Client: My target is a bacterial META domain-containing protein, possibly just one domain of it. The site is a face of beta strands and a nearby helix.

Target: MKALILNFFVALLSFGLNTCTKNPAAVADKVLVDTEWNLLSFEVIGVGESDRGSDGIFLFFKKDSTFKGRSSTNSYYGIYEAGRDDSLYIDIIASTKVGVPAGSRYGEYLQALRNSSAYEIEKKKLRIIYDDRTKALNFKAE

Starting minibinder: SEEERKMAEIEILRLAMEQIEEILAELYKEEKKAKDDEDIEEVVKKMAFYRKMYSQAAARIEELQQ

Structure prediction before any mutation:
Amino acid sequence: MKALILNFFVALLSFGLNTCTKNPAAVADKVLVDTEWNLLSFEVIGVGESDRGSDGIFLFFKKDSTFKGRSSTNSYYGIYEAGRDDSLYIDIIASTKVGVPAGSRYGEYLQALRNSSAYEIEKKKLRIIYDDRTKALNFKAE
Amino acid sequence: SEEERKMAEIEILRLAMEQIEEILAELYKEEKKAKDDEDIEEVVKKMAFYRKMYSQAAARIEELQQ
């Protein structure tokens, strides 16, 4: 818990130095915020992807630097910073783990968000890159 | 259902507010221990940020209960 506070503050200071605005390049594509992003797959970059465990998971970024989301019967909530250089920082403040079935990838999904570092948007697709740029989460807009 | 999504959002926001209360309590302890102005200012900025988050979560809960 204490490490999350320190990491968040450091990330905020780093992003603040660039006076970041979302660049116009995203104008023709879906905007990151105010969009319900539905998880489609877990990807190992250069290897392949699987839709196993992705069903029912969504992510919603708000303009106030918070995000919310769900899986099946569980919810999660936290803080993010998205930089002009397509950097992404995620800090999960709260999550529930009620009735998580055996073989679920919900815990893995939350850890993927915590280990994310970048994102890419093209039209209605969002890709969140994690685990030192070796993996990605692939989403589609509603 | 719409009602189920509302109740789930209220639940996670209340849990987040509890976590923020814990964070603010720890920051208050850090503020009391801080000796120089730079350290105090850093803690105060963090506290202001989490107070804003707390207020936003509370306001959203009120909105959802309308």
């Amino acid at each position: 818990m204490k490490a999350l506070i320190l990491n968040f503050f450091v990330a905020l200071l780093s992003f603040g130095l660039n006076t970041c605005t979302k660049n116009p390049a995203a104008v023709a594509d879906k905007v990151l915020v105010d969009t319900e992003w539905n998880l489609l797959s877990f990807e190992v970059i250069g290897v392949g992807e699987s839709d196993r465990g992705s069903d029912g998971i969504f992510l919603f970024f708000k303009k106030d630097s918070t995000f919310k989301g769900r899986s099946s019967t569980n919810s999660y909530y936290g803080i993010y910073e998205a930089g002009r250089d397509d950097s992404l920082y995620i800090d999960i403040i709260a999550s529930t783990k009620v009735g998580v079935p055996a073989g679920s990838r919900y815990g893995e999904y939350l850890q993927a968000l915590r280990n994310s570092s970048a994102y890419e948007i093209e039209k209605k697709k969002l890709r969140i890159i994690y685990d030192d740029r070796t993996k990605a989460l692939n989403f589609k807009a509603e | 259902s719409e009602e189920e999504r509302k109740m789930a959002e209220i639940e996670i926001l209340r849990l987040a507010m509890e976590q923020i209360e814990e964070i603010l309590a720890e920051l208050y302890k850090e503020e009391k221990k801080a000796k120089d102005d730079e350290d105090i200012e850093e803690v105060v900025k963090k506290m202001a940020f989490y107070r804003k988050m707390y207020s936003q979560a509370a306001a959203r809960i009120e909105e959802l209960q309308q």

Consultant: All structures and outcomes here are computed, not measured. Each design modifies the parent, the best binder so far.

Client: What happens with R to N at position 5 and Y to R at position 50?

Consultant: Computed binding goes down. Binder position 5 loses its salt bridge to target E36 and its packing on F58. The new R50 pairs with target D91, but the pose shifts, and that bridge apparently cannot compensate.

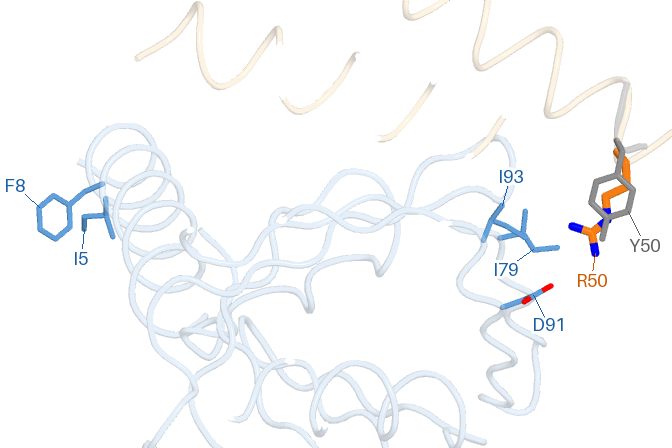
Y to R at position 50 near target I79 and D91, with the old side chain gray, the new orange and target residues blue. The close-ups each come from a single predicted structure, whose polar contacts are dashed; the text counts only contacts that most of the models share.

Client: And A to W at position 16, with K to V at position 46?

Consultant: Computed binding falls sharply, leaving no reliable pose. The binder's small A16 sits against target Y77, where tryptophan may not fit, though the valine could also contribute.

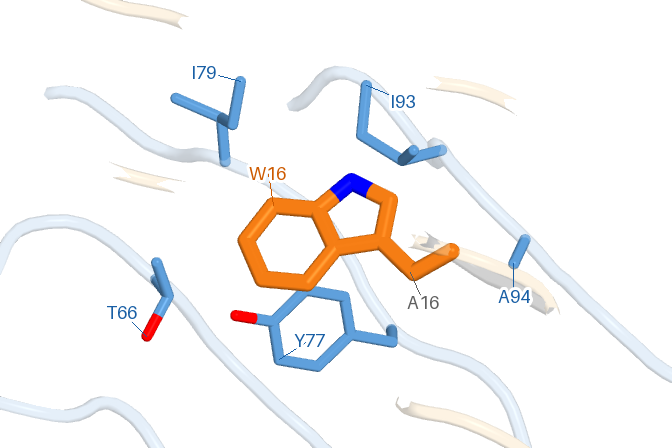
A to W at position 16, overlaid on the parent's pose, near target Y77 and I93.

Client: What about A to S at position 8, L to I at position 15 and I to Y at position 20?

Consultant: Computed binding drops steeply, and the placement becomes uncertain. All three original residues only graze the target, so their contacts don't explain it.

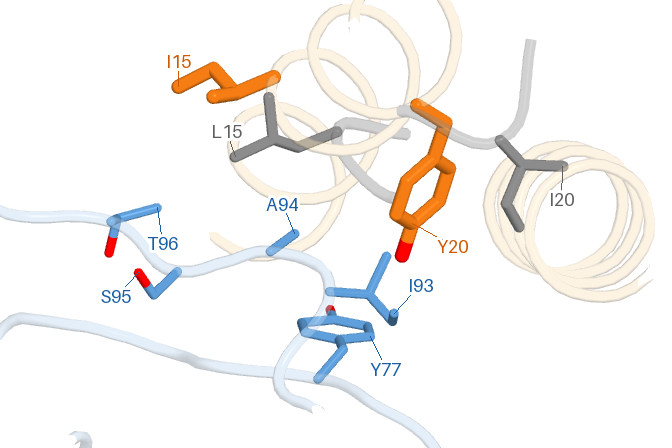
L to I at position 15 and I to Y at position 20, near target Y77, I93 and A94.

Client: E to Y at position 42 and K to W at position 46?

Consultant: Computed binding goes down. Both rings reach the target's hydrophobic helix, tyrosine at F9 and L13, tryptophan at F9 and L12. The pose shifts, so accommodating them may cost more than the packing returns.

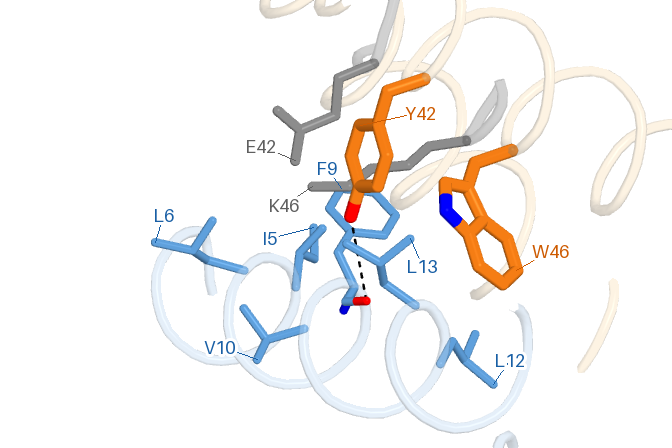
E to Y at position 42 and K to W at position 46, near target F9, L12 and L13.

Client: L to T at position 15 and R to A at position 60?

Consultant: There is a large fall in computed binding, with no dependable pose. Removing binder R60 should ease repulsion from target K62 and K68, and binder L15 only brushes A94 and T96, so the contacts leave this unexplained.

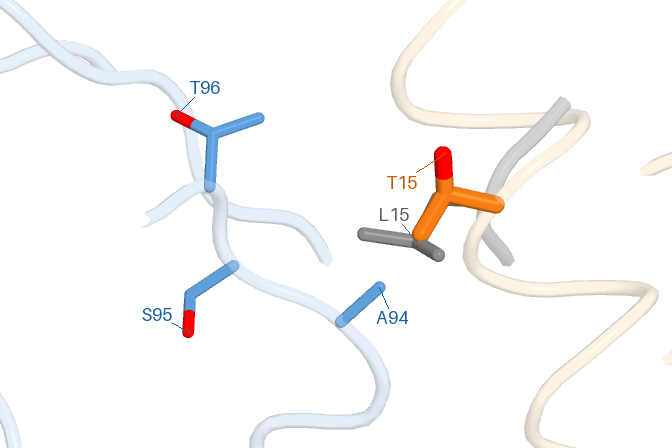
L to T at position 15, near target A94, S95 and T96.

Client: A to S at position 8, K to Q at position 46 and Q to N at position 56?

Consultant: Computed binding goes up, making this the parent. The serine's hydroxyl adds hydrogen bonds to target R70 and S75. The glutamine rests on target F9, a hydrophobic neighbor that may prefer it to charged lysine, while the shorter asparagine loosens contact with target D64. No change can be credited alone.

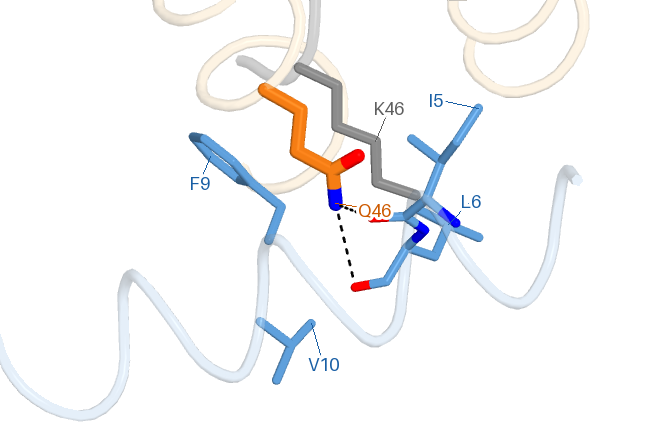
K to Q at position 46, near target L6 and F9.

Client: R to E at position 5 and I to V at position 12?

Consultant: Up goes computed binding, and both changes carry forward. Binder position 5 leaves target E36 and F58 to lie against R70, whose positive charge plausibly suits glutamate. The valine keeps isoleucine's contacts with target S75, Y76, Y77, A94 and S95 and adds T96, perhaps because a smaller side chain lets the helix settle closer.

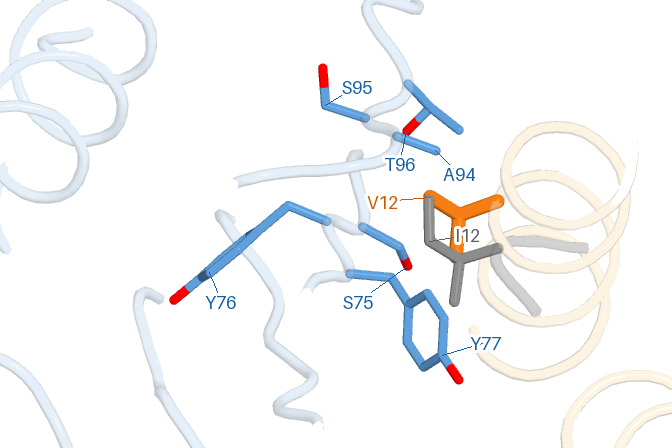
I to V at position 12, near target S75, Y77 and T96.

Client: I to F at position 20 and M to V at position 53?

Consultant: Computed binding goes up, so this becomes the parent. Binder I20 had no steady contact, whereas phenylalanine covers the target's hydrophobic Y77, I79 and I93. The valine gives up methionine's contacts with Y77 and I79 but keeps T66. The pose shifts, and the ring may be taking over the vacated surface.

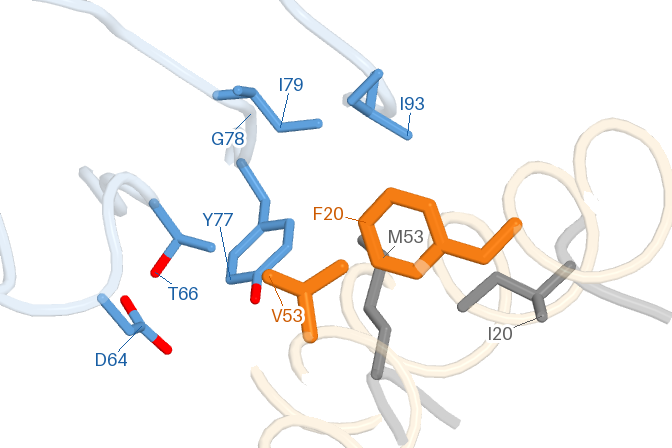
I to F at position 20 and M to V at position 53, near target T66, Y77, I79 and I93.

Client: L to P at position 13 and E to Y at position 26?

Consultant: Computed binding goes far down, in a different pose. Binder position 13 loses target Y77, and position 26 moves from target I5 to M1. Proline lacks the backbone hydrogen a helix needs, making it the likelier cause.

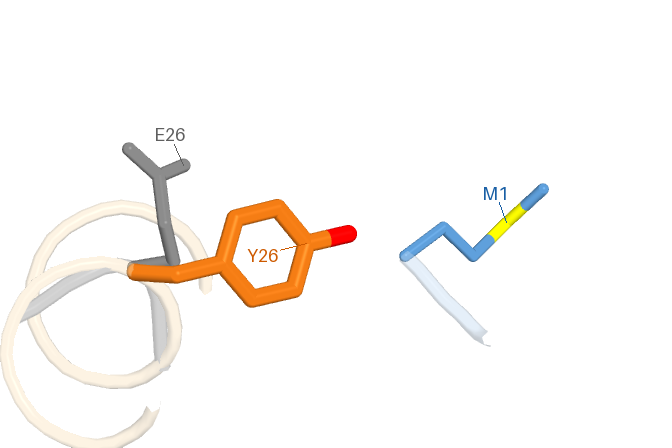
E to Y at position 26 near target M1, with the parent overlaid on the new pose.

Client: S to F at position 8 and Q to I at position 46?

Consultant: Computed binding drops heavily. Phenylalanine cannot make serine's hydrogen bonds to target R70 and S75, and isoleucine loses glutamine's packing on target F9 and L12. Either loss could matter.

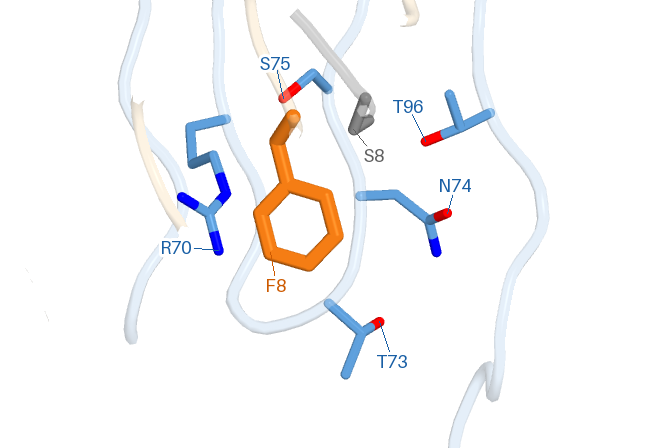
S to F at position 8, near target R70, T73 and S75.

Client: V to I at position 12 and F to I at position 20?

Consultant: These reversions send computed binding down. The pose shifts, binder position 12 loses target T96, and position 20 keeps only I93. With binder V53 still present, neither 20 nor 53 covers Y77 and I79, which probably hurts.

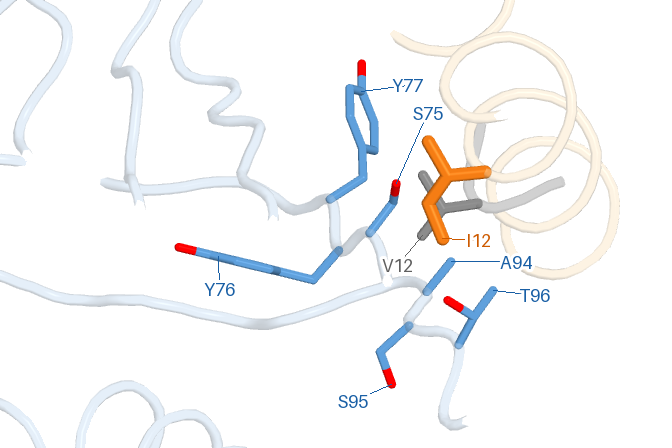
V to I at position 12, near target Y77, S95 and T96.

Client: E to R at position 5, Q to W at position 19 and F to L at position 20?

Consultant: Computed binding falls a long way. The arginine puts positive charge against target R70. Tryptophan and leucine only skim target I93, where both predecessors packed, and position 20 loses Y77 and I79. Repulsion and poorer packing may both contribute.

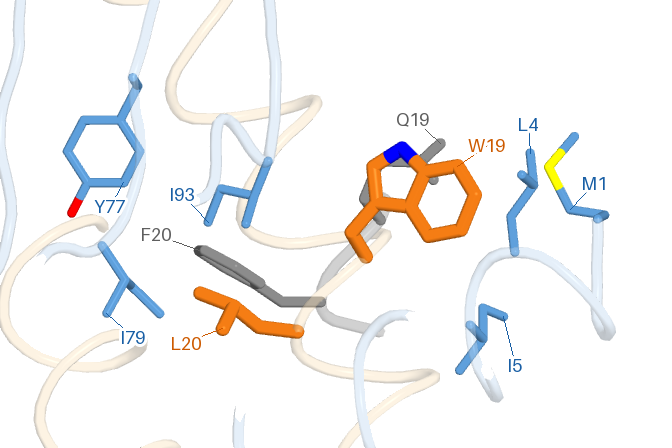
Q to W at position 19 and F to L at position 20, near target Y77, I79 and I93.

Client: Q to V at position 46 and F to A at position 49?

Consultant: Computed binding plunges, and no convincing pose emerges. Alanine removes a ring lying on target S65 and I79, and valine may be too short to replace glutamine against target F9 and L12.

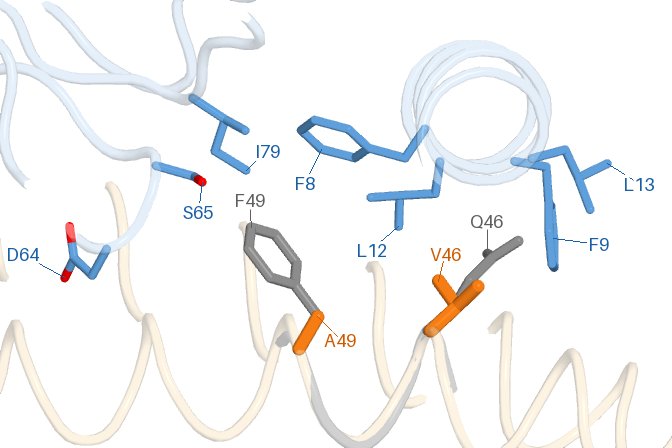
Q to V at position 46 and F to A at position 49, overlaid on the parent's pose, near target F9, S65 and I79.

Client: E to D at position 11 and F to Y at position 20?

Consultant: Computed binding goes steeply down, without a trustworthy pose. Aspartate shortens a side chain resting on target T96, and tyrosine adds a hydroxyl that may be awkward to bury against Y77, I79 and I93. Both designs with that tyrosine lose their pose, though neither isolates it.

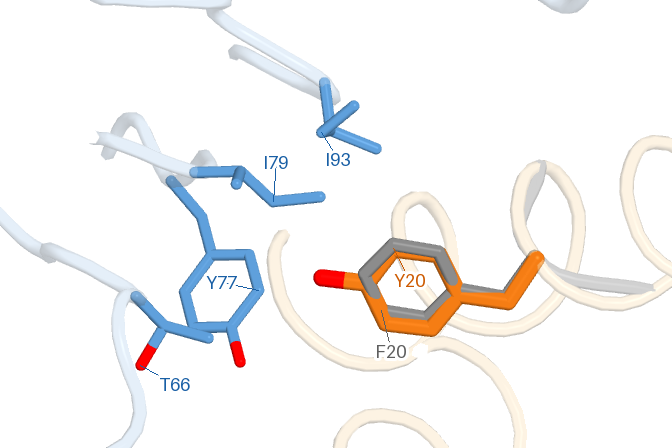
F to Y at position 20, overlaid on the parent's pose, near target Y77, I79 and I93.

Client: S to E at position 8 and V to I at position 12?

Consultant: Computed binding declines. Glutamate trades serine's hydrogen bonds to target R70 and S75 for a salt bridge with R70, and isoleucine again misses target T96. Close fit may matter more here than another charge pair.

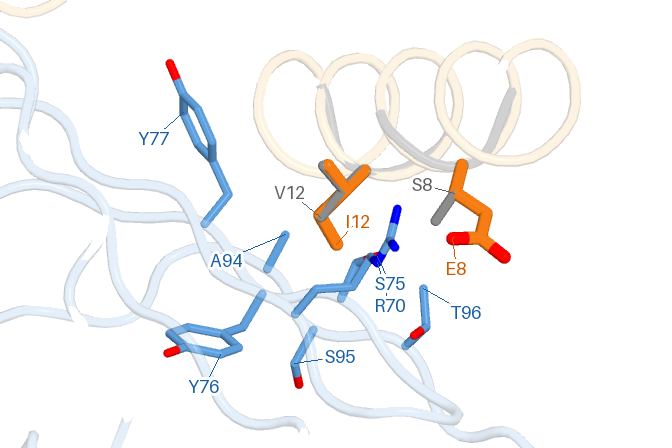
S to E at position 8 and V to I at position 12, near target R70, S75 and T96, with the parent overlaid on the new pose.

Client: E to D at position 5 and I to E at position 23?

Consultant: Computed binding stays about level, so the parent stands. The pose shifts and aspartate forms a salt bridge with target R70, suggesting either acid can serve. Binder position 23 stays peripheral, brushing target I5 and now K2.

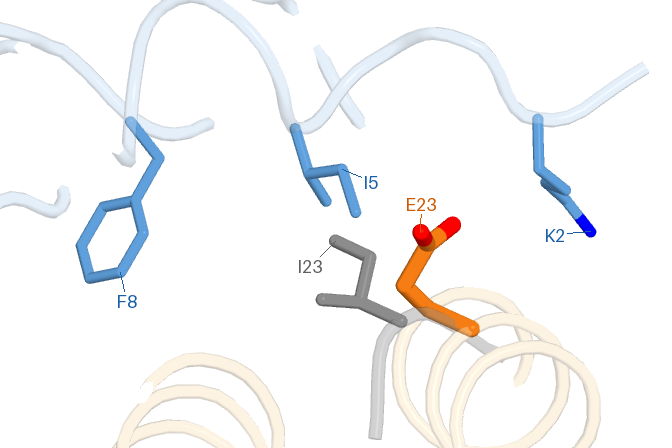
I to E at position 23, near target K2 and I5.

Client: E to V at position 9, F to A at position 20 and E to D at position 22?

Consultant: Computed binding sinks sharply, and the binder sits differently. Valine cannot keep the salt bridge to target K68, alanine abandons Y77, I79 and I93, and aspartate loses M1. Their separate effects are unknown.

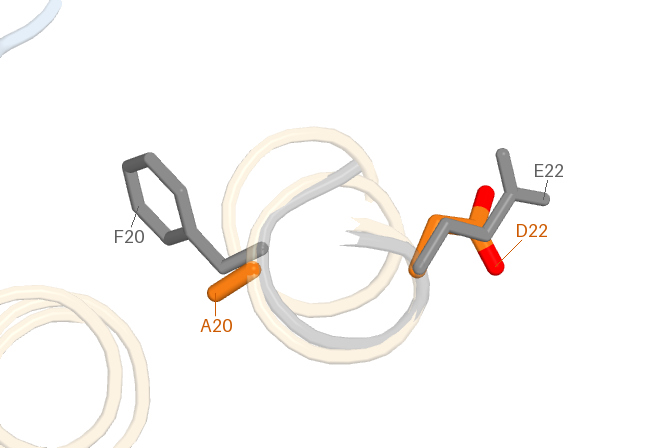
F to A at position 20 and E to D at position 22, with the parent overlaid on the new pose and no target residue close enough to draw.

Client: E to M at position 5, E to T at position 9 and I to L at position 23?

Consultant: Computed binding goes far down. The binder loses the acids facing target R70 and K68, which may have held it in register. Leucine packs on target L12, but in a different pose.

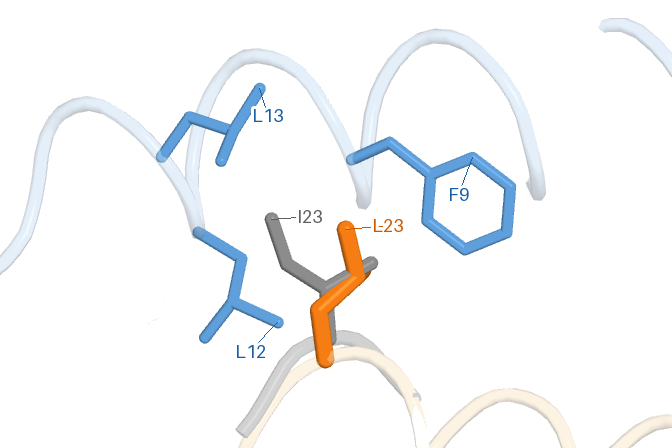
I to L at position 23 near target F9 and L12, with the parent overlaid on the new pose.

Client: Which design is best overall?

Consultant: The one that introduced binder F20 and V53, retaining E5, S8, V12, Q46 and N56. Its interface is confidently modelled, and its computed binding is far above the start's.

Final binder: SEEEEKMSEIEVLRLAMEQFEEILAELYKEEKKAKDDEDIEEVVKQMAFYRKVYSNAAARIEELQQ

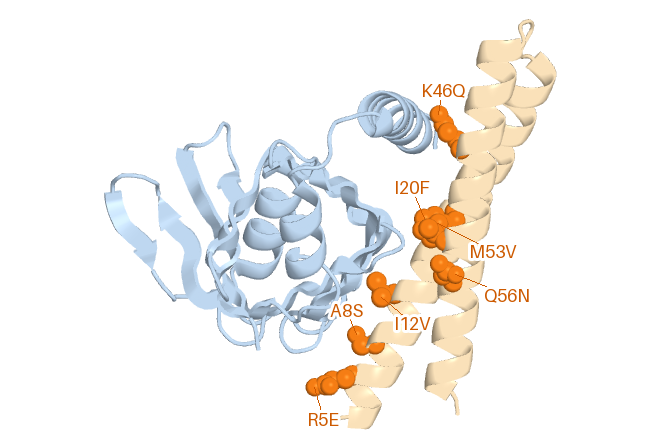
The final complex, target pale blue and binder pale orange, with side chains differing from the start as orange spheres.

Client: So what does this target want?

Consultant: The predictions favor a hydrophobic core on the target's strands, though the changes always came in combination. On the binder's first helix, that means compact V12 against target S75 to Y77 and A94 to T96, L13 and small A16 against Y77, and phenylalanine at 20 across Y77, I79 and I93. Beside these, they favor acids at binder positions 5 and 9 facing target R70 and K68, and serine at 8 for hydrogen bonds.

On the second helix, they favor binder Q46 against target F9 and L12, aromatic F49 and Y50 on I79, and V53 on T66, paired with binder F20. They weigh against proline within the first helix, bulky rings at binder positions 8, 16 or 46, losing the acid at 9, and replacing F20, even with tyrosine.